# Mutating a nanobody against a STAS domain-containing protein

The target is a STAS domain-containing protein: MTAAVVLAPVLDLRAAEPLKGELLAARGQALTLDGSAVERLGGLCLQLLLSAIRTWRADGQVLTFVNASEALTTQWSAFGASPSDLSAQDAPQ

The starting nanobody, numbered sequentially along its chain, is: QVQLQESGGGSVQPGGSLTLSCAASGYTDSIYVMGWFRQAPGKENEGVAAIFRTGGFTTYADSVKGRFTISRDNAKDTVYLRMNSLKPEDTAIYYCASASRGIAIPDAFDYWGQGTQVTVSS

In silico complex, binder last:
């Protein structure tokens, strides 16, 4: 099965360590992040997710966001991060 | 502190259907993810499907997408694997597993059932 994580509703400072642990455990394989429940996005969790995007790319593995909530998308953009990071990217290039 | 019991295995002809059940007991409040794995003779263990407690998100192996459906009865701590359009390559021992972390990868699954045999042959 494709590895998956459902992102917590509140991705604040207190969520950062569990999120980091989940990302590290999934490293080395394709990963799907379900963003449907997200209501708040803090800067530390944003940095973890941006670091994961770079890490999976460097590993040659696919990281895909699915079902990104409006709150996730809006706050992602408000931090100045690219909205294209949240698009589905599981098609081979 | 979690016990998992599979049921529903058996023999079926190609194209047939089976539904597997897995009942969880013990400290079930710690379960974030339940899933199904399978091991065919001479093959490595393969993740088949998983379902998350929160939101009911599901993930599948590419080889079973569109044929298998994982579902959960929230009241009973029971998950089901409905297997349709079964093929000989689906023949394996199927294991139920649970994870106390919110991640669906093999290494995250802490508790395992004893397995149930599914055989697909003409």
């Amino acid at each position: 099965m494709t590895a998956a994580v459902v992102l917590a509703p509140v991705l604040d400072l207190r969520a950062a360590e569990p999120l980091k642990g989940e990302l590290l455990a999934a490293r080395g394989q394709a990963l799907t992040l379900d963003g449907s429940a997200v209501e708040r996005l803090g800067g530390l969790c944003l940095q973890l997710l941006l670091s994961a995007i770079r890490t999976w790319r460097a590993d040659g593995q696919v990281l895909t966001f699915v079902n990104a909530s409006e709150a996730l998308t809006t706050q992602w953009s408000a931090f100045g991060a690219s909205p294209s990071d949240l698009s589905a990217q599981d098609a081979p290039q | 502190q979690v016990q998992l019991q599979e049921s529903g295995g058996g023999s079926v002809q190609p194209g047939g259907s089976l539904t597997l059940s897995c009942a969880a007991s013990g400290y079930t409040d710690s379960i974030y993810v339940m899933g199904w794995f399978r091991q065919a003779p001479g093959k490595e263990n393969e993740g088949v499907a998983a379902i998350f407690r929160t939101g009911g998100f599901t993930t599948y192996a590419d080889s079973v997408k569109g044929r298998f459906t994982i579902s959960r009865d929230n009241a009973k701590d029971t998950v089901y694997l409905r297997m349709n359009s079964l093929k000989p390559e689906d023949t394996a021992i199927y294991y139920c597993a649970s994870a106390s972390r919110g991640i669906a990868i093999p290494d995250a699954f802490d508790y395992w059932g004893q397995g149930t045999q599914v055989t697909v042959s003409s």

All structures and outcomes here are computed, and none has been confirmed by experiment.

## I105N

What happens when I105, in the nanobody's CDR3 loop, becomes asparagine?

Prediction: The mutant ranks far lower than the reference (the best design so far, here the starting one). I105 lies against the target's A3, A25 and A26, whereas the mutant cannot be placed reliably. These alanine side chains offer an amide no hydrogen-bond partner, so the patch probably needs a nonpolar residue.

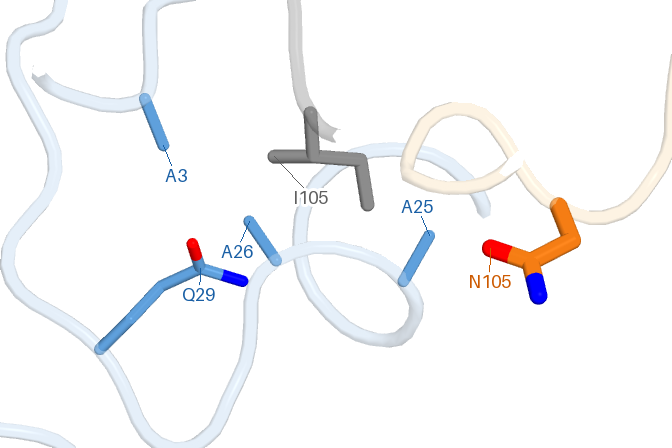
I105N laid onto the reference pose near target A3, A25 and A26, with the old side chain gray, the new one orange and target residues blue. Only one of the repeated predictions is pictured each time, with dashes for its possible hydrogen bonds; the discussion ignores those that don't recur across predictions.

## F57V/I103P/I105L

How does F57V in CDR2 fare together with I103P/I105L in CDR3?

Prediction: Predicted binding is greatly reduced. In the reference, F57 covers target A4, V6, D34 and V66, I103 meets target V5 and E22, and I105 occupies the alanine patch. The mutant has no dependable pose, although every replacement is nonpolar. That suggests shape matters too, but no single mutation can be blamed.

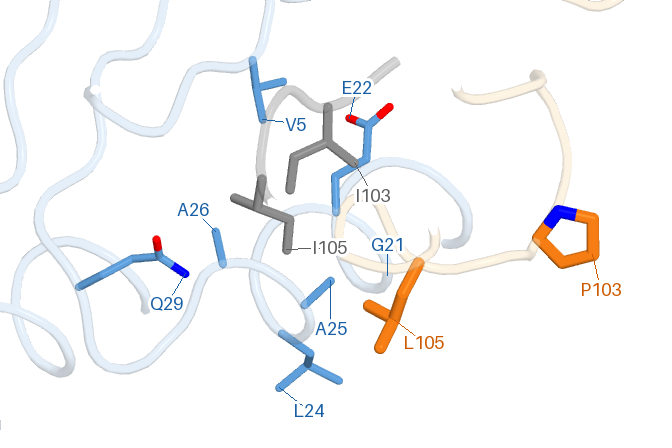
I103P and I105L laid onto the reference pose, near target V5, E22, A25 and A26.

## F52L/I103H/A104Q

What follows from combining F52L in CDR2 with I103H/A104Q?

Prediction: This combination is predicted to weaken binding sharply. F52 originally spans target A4, V5 and V6, I103 touches target V5 and E22, and A104 forms a backbone-to-backbone hydrogen bond with target A4. Losing a ring and adding polar groups may disturb the fit along this strand, though the mutant's placement is uncertain and the effects cannot be separated.

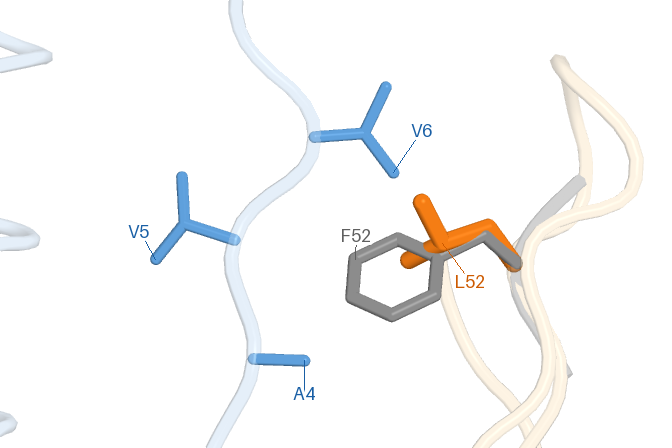
F52L laid onto the reference pose, beside target A4, V5 and V6.

## I103F

What does phenylalanine do at CDR3 position 103?

Prediction: I103F ranks far lower than the reference. Isoleucine sits against V5 on a target strand and E22 on a target helix, and with phenylalanine no convincing complex emerges. Since both residues are hydrophobic, the likely difficulty is fitting a larger, rigid ring between strand and helix.

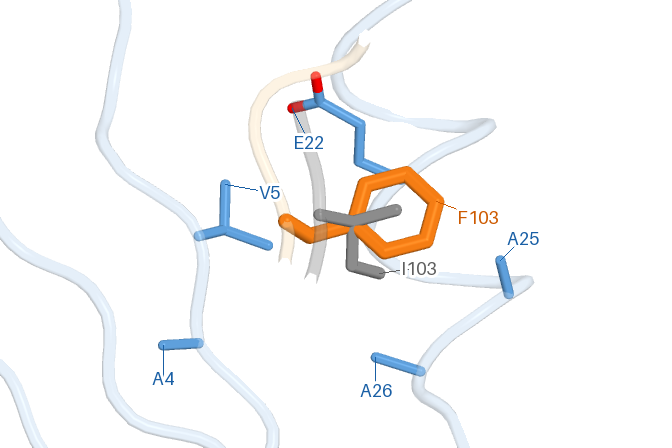
I103F with target A4, V5, E22, A25 and A26.

## F109W

How does the design respond to F109W in CDR3?

Prediction: A large reduction in binding is predicted. F109 is one of several nanobody residues around the target's M1, along with F37, A50 and T59. Tryptophan is bulkier and carries a polar NH, which may suit this methionine pocket poorly, but its contacts cannot be assigned with confidence.

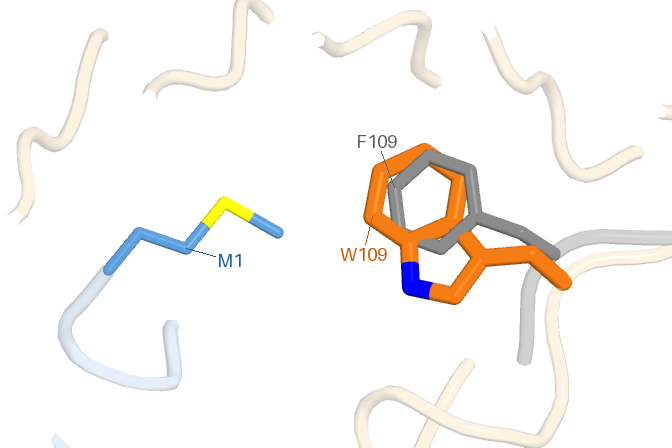
F109W laid onto the reference pose, next to target M1.

## F52L/T59E/R101K

What if F52L/T59E in CDR2 is joined by R101K in CDR3?

Prediction: The mutant ranks much lower. Besides removing the F52 ring from the target strand, it replaces T59, which touches target M1 and A4 and hydrogen-bonds to the backbone of target T2. R101 only grazes target A25. A charged glutamate may be unwelcome beside M1, but with three mutations and no trustworthy pose, the cause stays open.

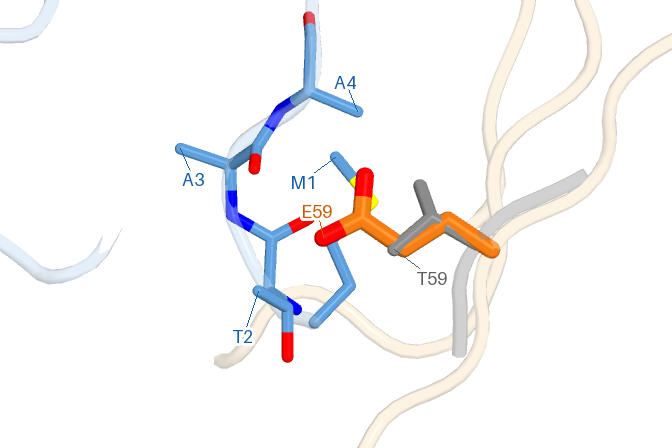
T59E laid onto the reference pose, alongside target M1, T2, A3 and A4.

## T54R/F57P/I103G

Where does a mutant with T54R/F57P in CDR2 and I103G in CDR3 rank?

Prediction: It ranks far lower. T54 has no consistent target partner, but F57 lies across the target's strands and I103 reaches target V5 and E22. Proline and glycine remove much of that nonpolar surface and alter loop flexibility. Either effect, or the new arginine, could explain why the model finds no settled arrangement.

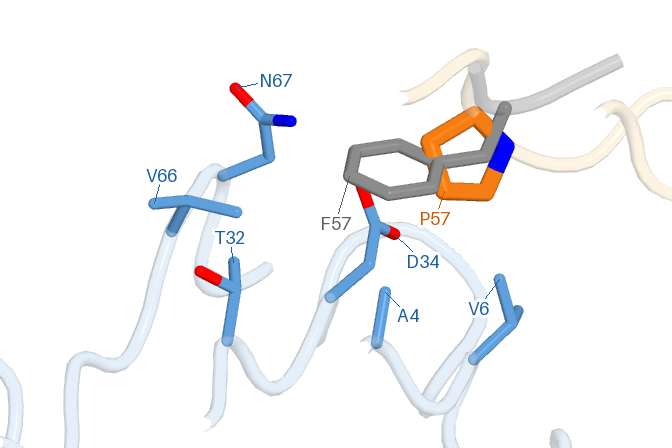
F57P laid onto the reference pose, facing target A4, V6, D34 and V66.

## F57H

What is the effect of histidine at CDR2 position 57?

Prediction: F57H is predicted to weaken binding greatly. Phenylalanine rests on target A4, V6, D34 and V66, a mostly nonpolar surface, while the mutant's position is unresolved. Histidine keeps a flat ring, but is probably too small or too polar to cover this surface as well.

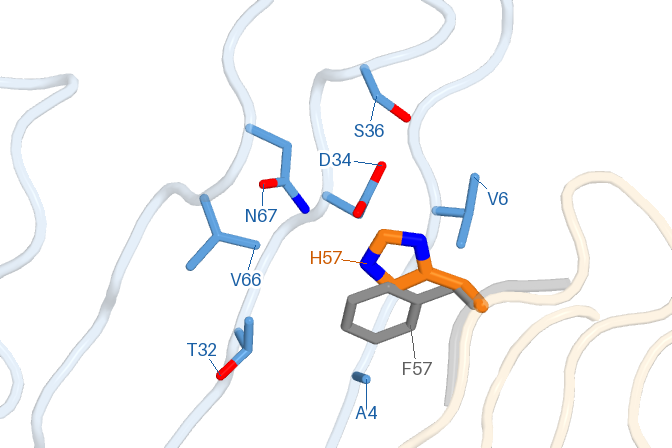
F57H laid onto the reference pose, near target A4, V6, T32, D34 and V66.

## A50I

What comes of exchanging A50 in CDR2 for isoleucine?

Prediction: Predicted binding is strongly reduced. The methyl group of A50 already reaches the target's M1, and the mutant yields no reliable complex. A larger, branched side chain plausibly takes up space that the methionine needs.

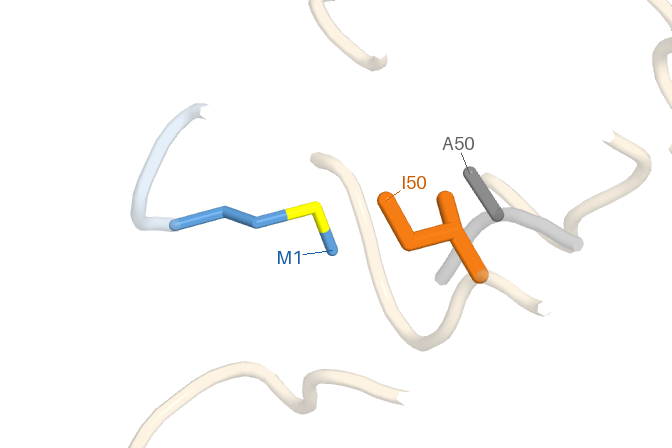
A50I beside target M1.

## G102N

How does asparagine compare with glycine at CDR3 position 102?

Prediction: Predicted binding is improved, and the G102N mutant becomes the reference. Glycine only brushes target A4, V5, V6 and E22, whereas asparagine hydrogen-bonds to the backbone of target V6. The gain probably comes from this bond, as even a hydrophobic stretch of strand offers polar partners in its backbone.

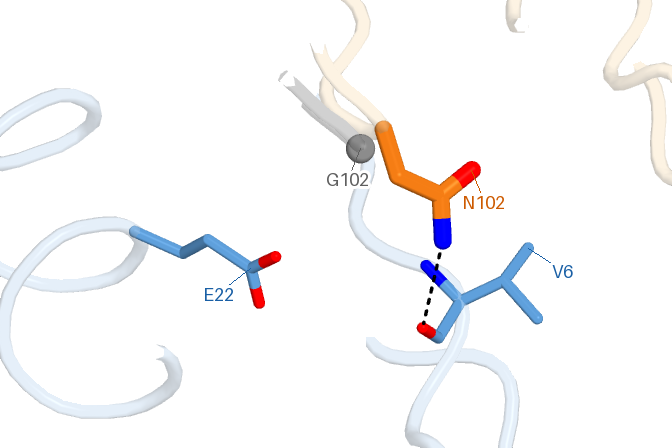
G102N with target V6 and E22.

## G55T

With G102N in place, what does G55T in CDR2 do?

Prediction: It is predicted to strengthen binding, making G55T/G102N the reference. G55 has no lasting contact with the target, but threonine touches target V6 and hydrogen-bonds to target D34. With both a methyl and a hydroxyl group, it seems well matched to a spot where a valine neighbours a carboxylate.

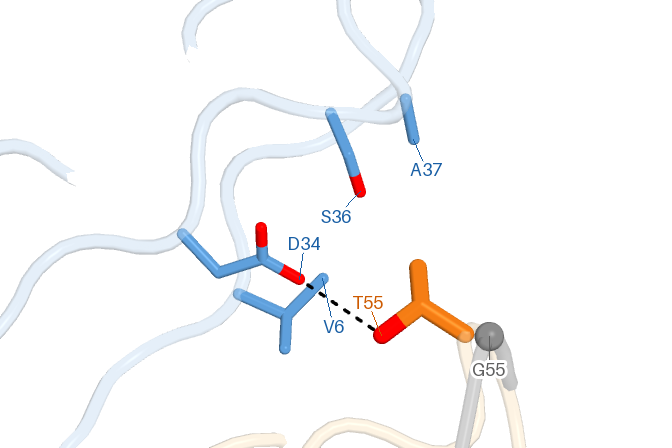
G55T near target V6, D34, S36 and A37.

## I103V

What happens when I103 in CDR3 is shortened to valine?

Prediction: Predicted binding is essentially unchanged, so the reference keeps I103. Valine meets the same target residues, V5 and E22. It shares isoleucine's branching close to the backbone, and the missing carbon appears dispensable, in contrast to the costly extra bulk of phenylalanine.

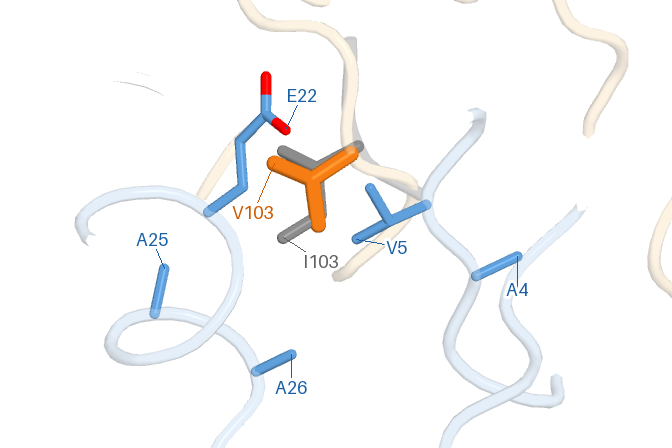
I103V among target A4, V5, E22, A25 and A26.

## F52L

How does F52L fare as the only mutation to the current reference?

Prediction: The mutant ranks lower and is set aside. Phenylalanine reaches target A4, V5 and V6, while leucine reaches only V6. The nanobody's N102 also loses its hydrogen bond to the V6 backbone and simply leans on that residue, and its T55 gains contact with target D34. The ring may therefore both cover the strand and help position CDR3.

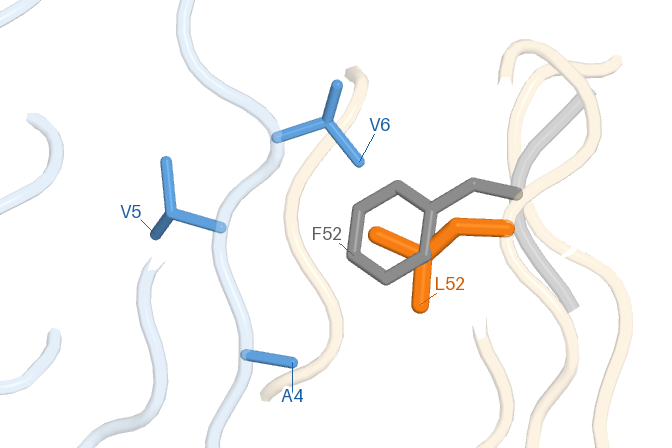
F52L against target A4, V5 and V6.

## I103V/I105V/D107S

What results from making I103V/I105V/D107S together in CDR3?

Prediction: This mutant ranks higher, and all three mutations enter the reference. V103 still meets target V5 and E22, and V105 still meets target A3, A25 and A26. S107 lightly touches target A25, where D107 had no stable partner. Such similar contacts do not explain the gain. I103V alone was neutral, which hints at the other mutations or the combination, but neither is tested separately.

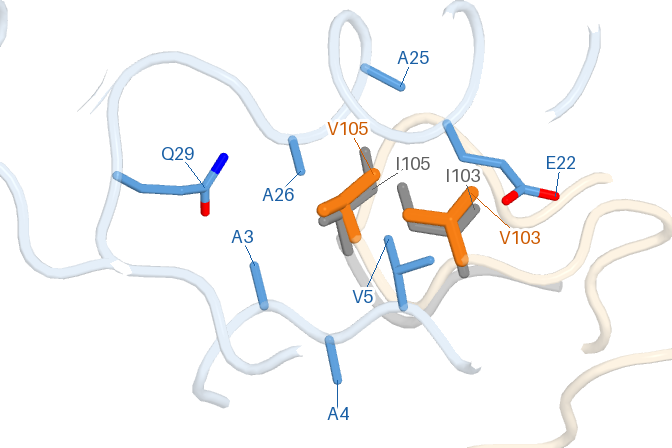
I103V and I105V with target A3, V5, E22, A25 and A26.

## F109W with the revised loops

What does F109W do now that CDR2 and CDR3 have changed?

Prediction: It is predicted to weaken binding greatly, and F109 stays. Tryptophan contacts the target's M1 just as phenylalanine does, so the contacts alone do not account for the drop. A large loss in both backgrounds suggests that the bigger ring fits this pocket poorly.

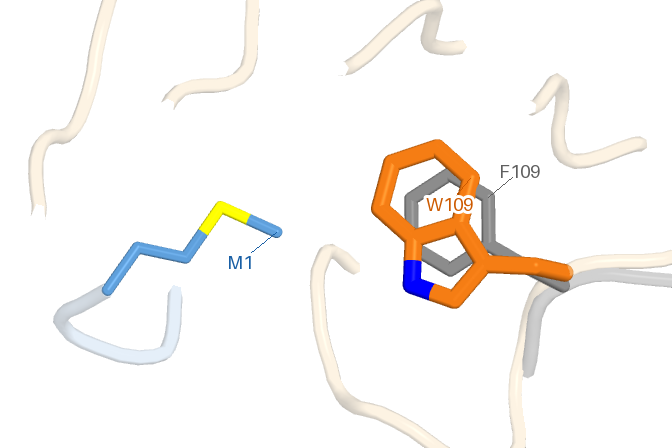
F109W next to target M1.

## F57P

What is the outcome of F57P in CDR2, taken by itself?

Prediction: Predicted binding is sharply reduced, so the reference retains F57. That ring now covers target A4, T32, D34 and V66, whereas proline reaches only V6 and D34. The nanobody's T55 also loses both its contact with target V6 and its hydrogen bond to target D34. Proline probably reshapes the loop as well as covering less surface.

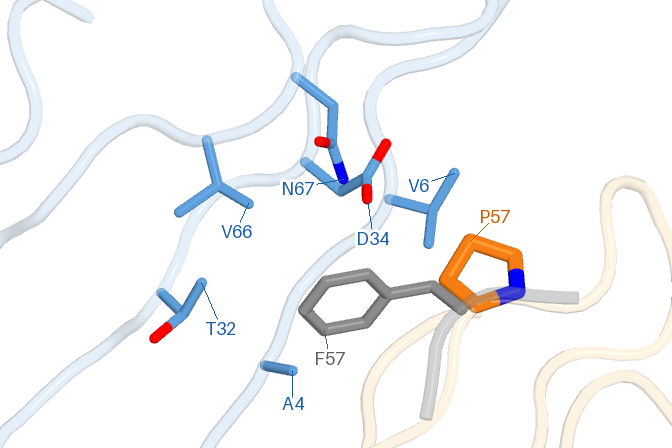
F57P facing target A4, V6, T32, D34 and V66.

## The final design and what the target favors

The best design carries G55T/G102N/I103V/I105V/D107S. It ranks far higher than the start, and its interface is predicted with confidence.

Its sequence is: QVQLQESGGGSVQPGGSLTLSCAASGYTDSIYVMGWFRQAPGKENEGVAAIFRTTGFTTYADSVKGRFTISRDNAKDTVYLRMNSLKPEDTAIYYCASASRNVAVPSAFDYWGQGTQVTVSS

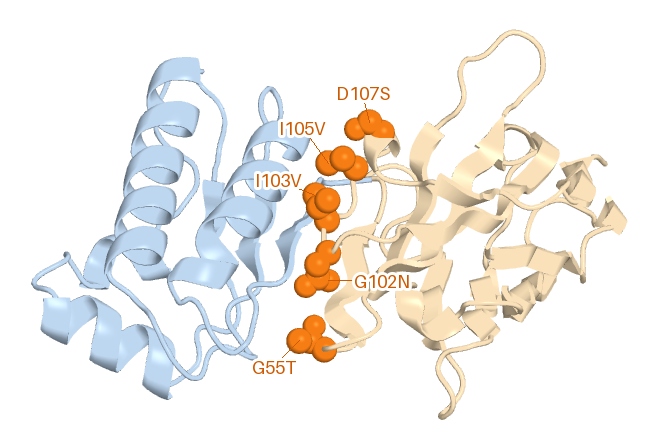
The final complex, with the target pale blue, the nanobody pale orange and side chains that differ from the start as orange spheres.

The predictions favor a binder that encloses the target's M1 and follows the stretch after it. Nanobody F37, A50, T59 and F109 surround that methionine, with a small residue preferred at 50 and phenylalanine over tryptophan at 109. The backbones of nanobody G47, Y60 and A104 hydrogen-bond to those of target M1, T2 and A4, respectively.

Over the target's strands, the predictions favor phenylalanine at binder positions 52 and 57. Toward the helix, they favor compact, branched, nonpolar residues, isoleucine or valine, at 103 and 105. Small polar side chains are favored where a partner is within reach: T55 for target D34, and N102 for the backbone of target V6. The separate value of the binder's S107 is unknown.

The mutations to avoid, according to these predictions, are extra bulk at 50, 103 or 109, leucine at 52, histidine or proline at 57, and asparagine at 105 against the target's alanine patch.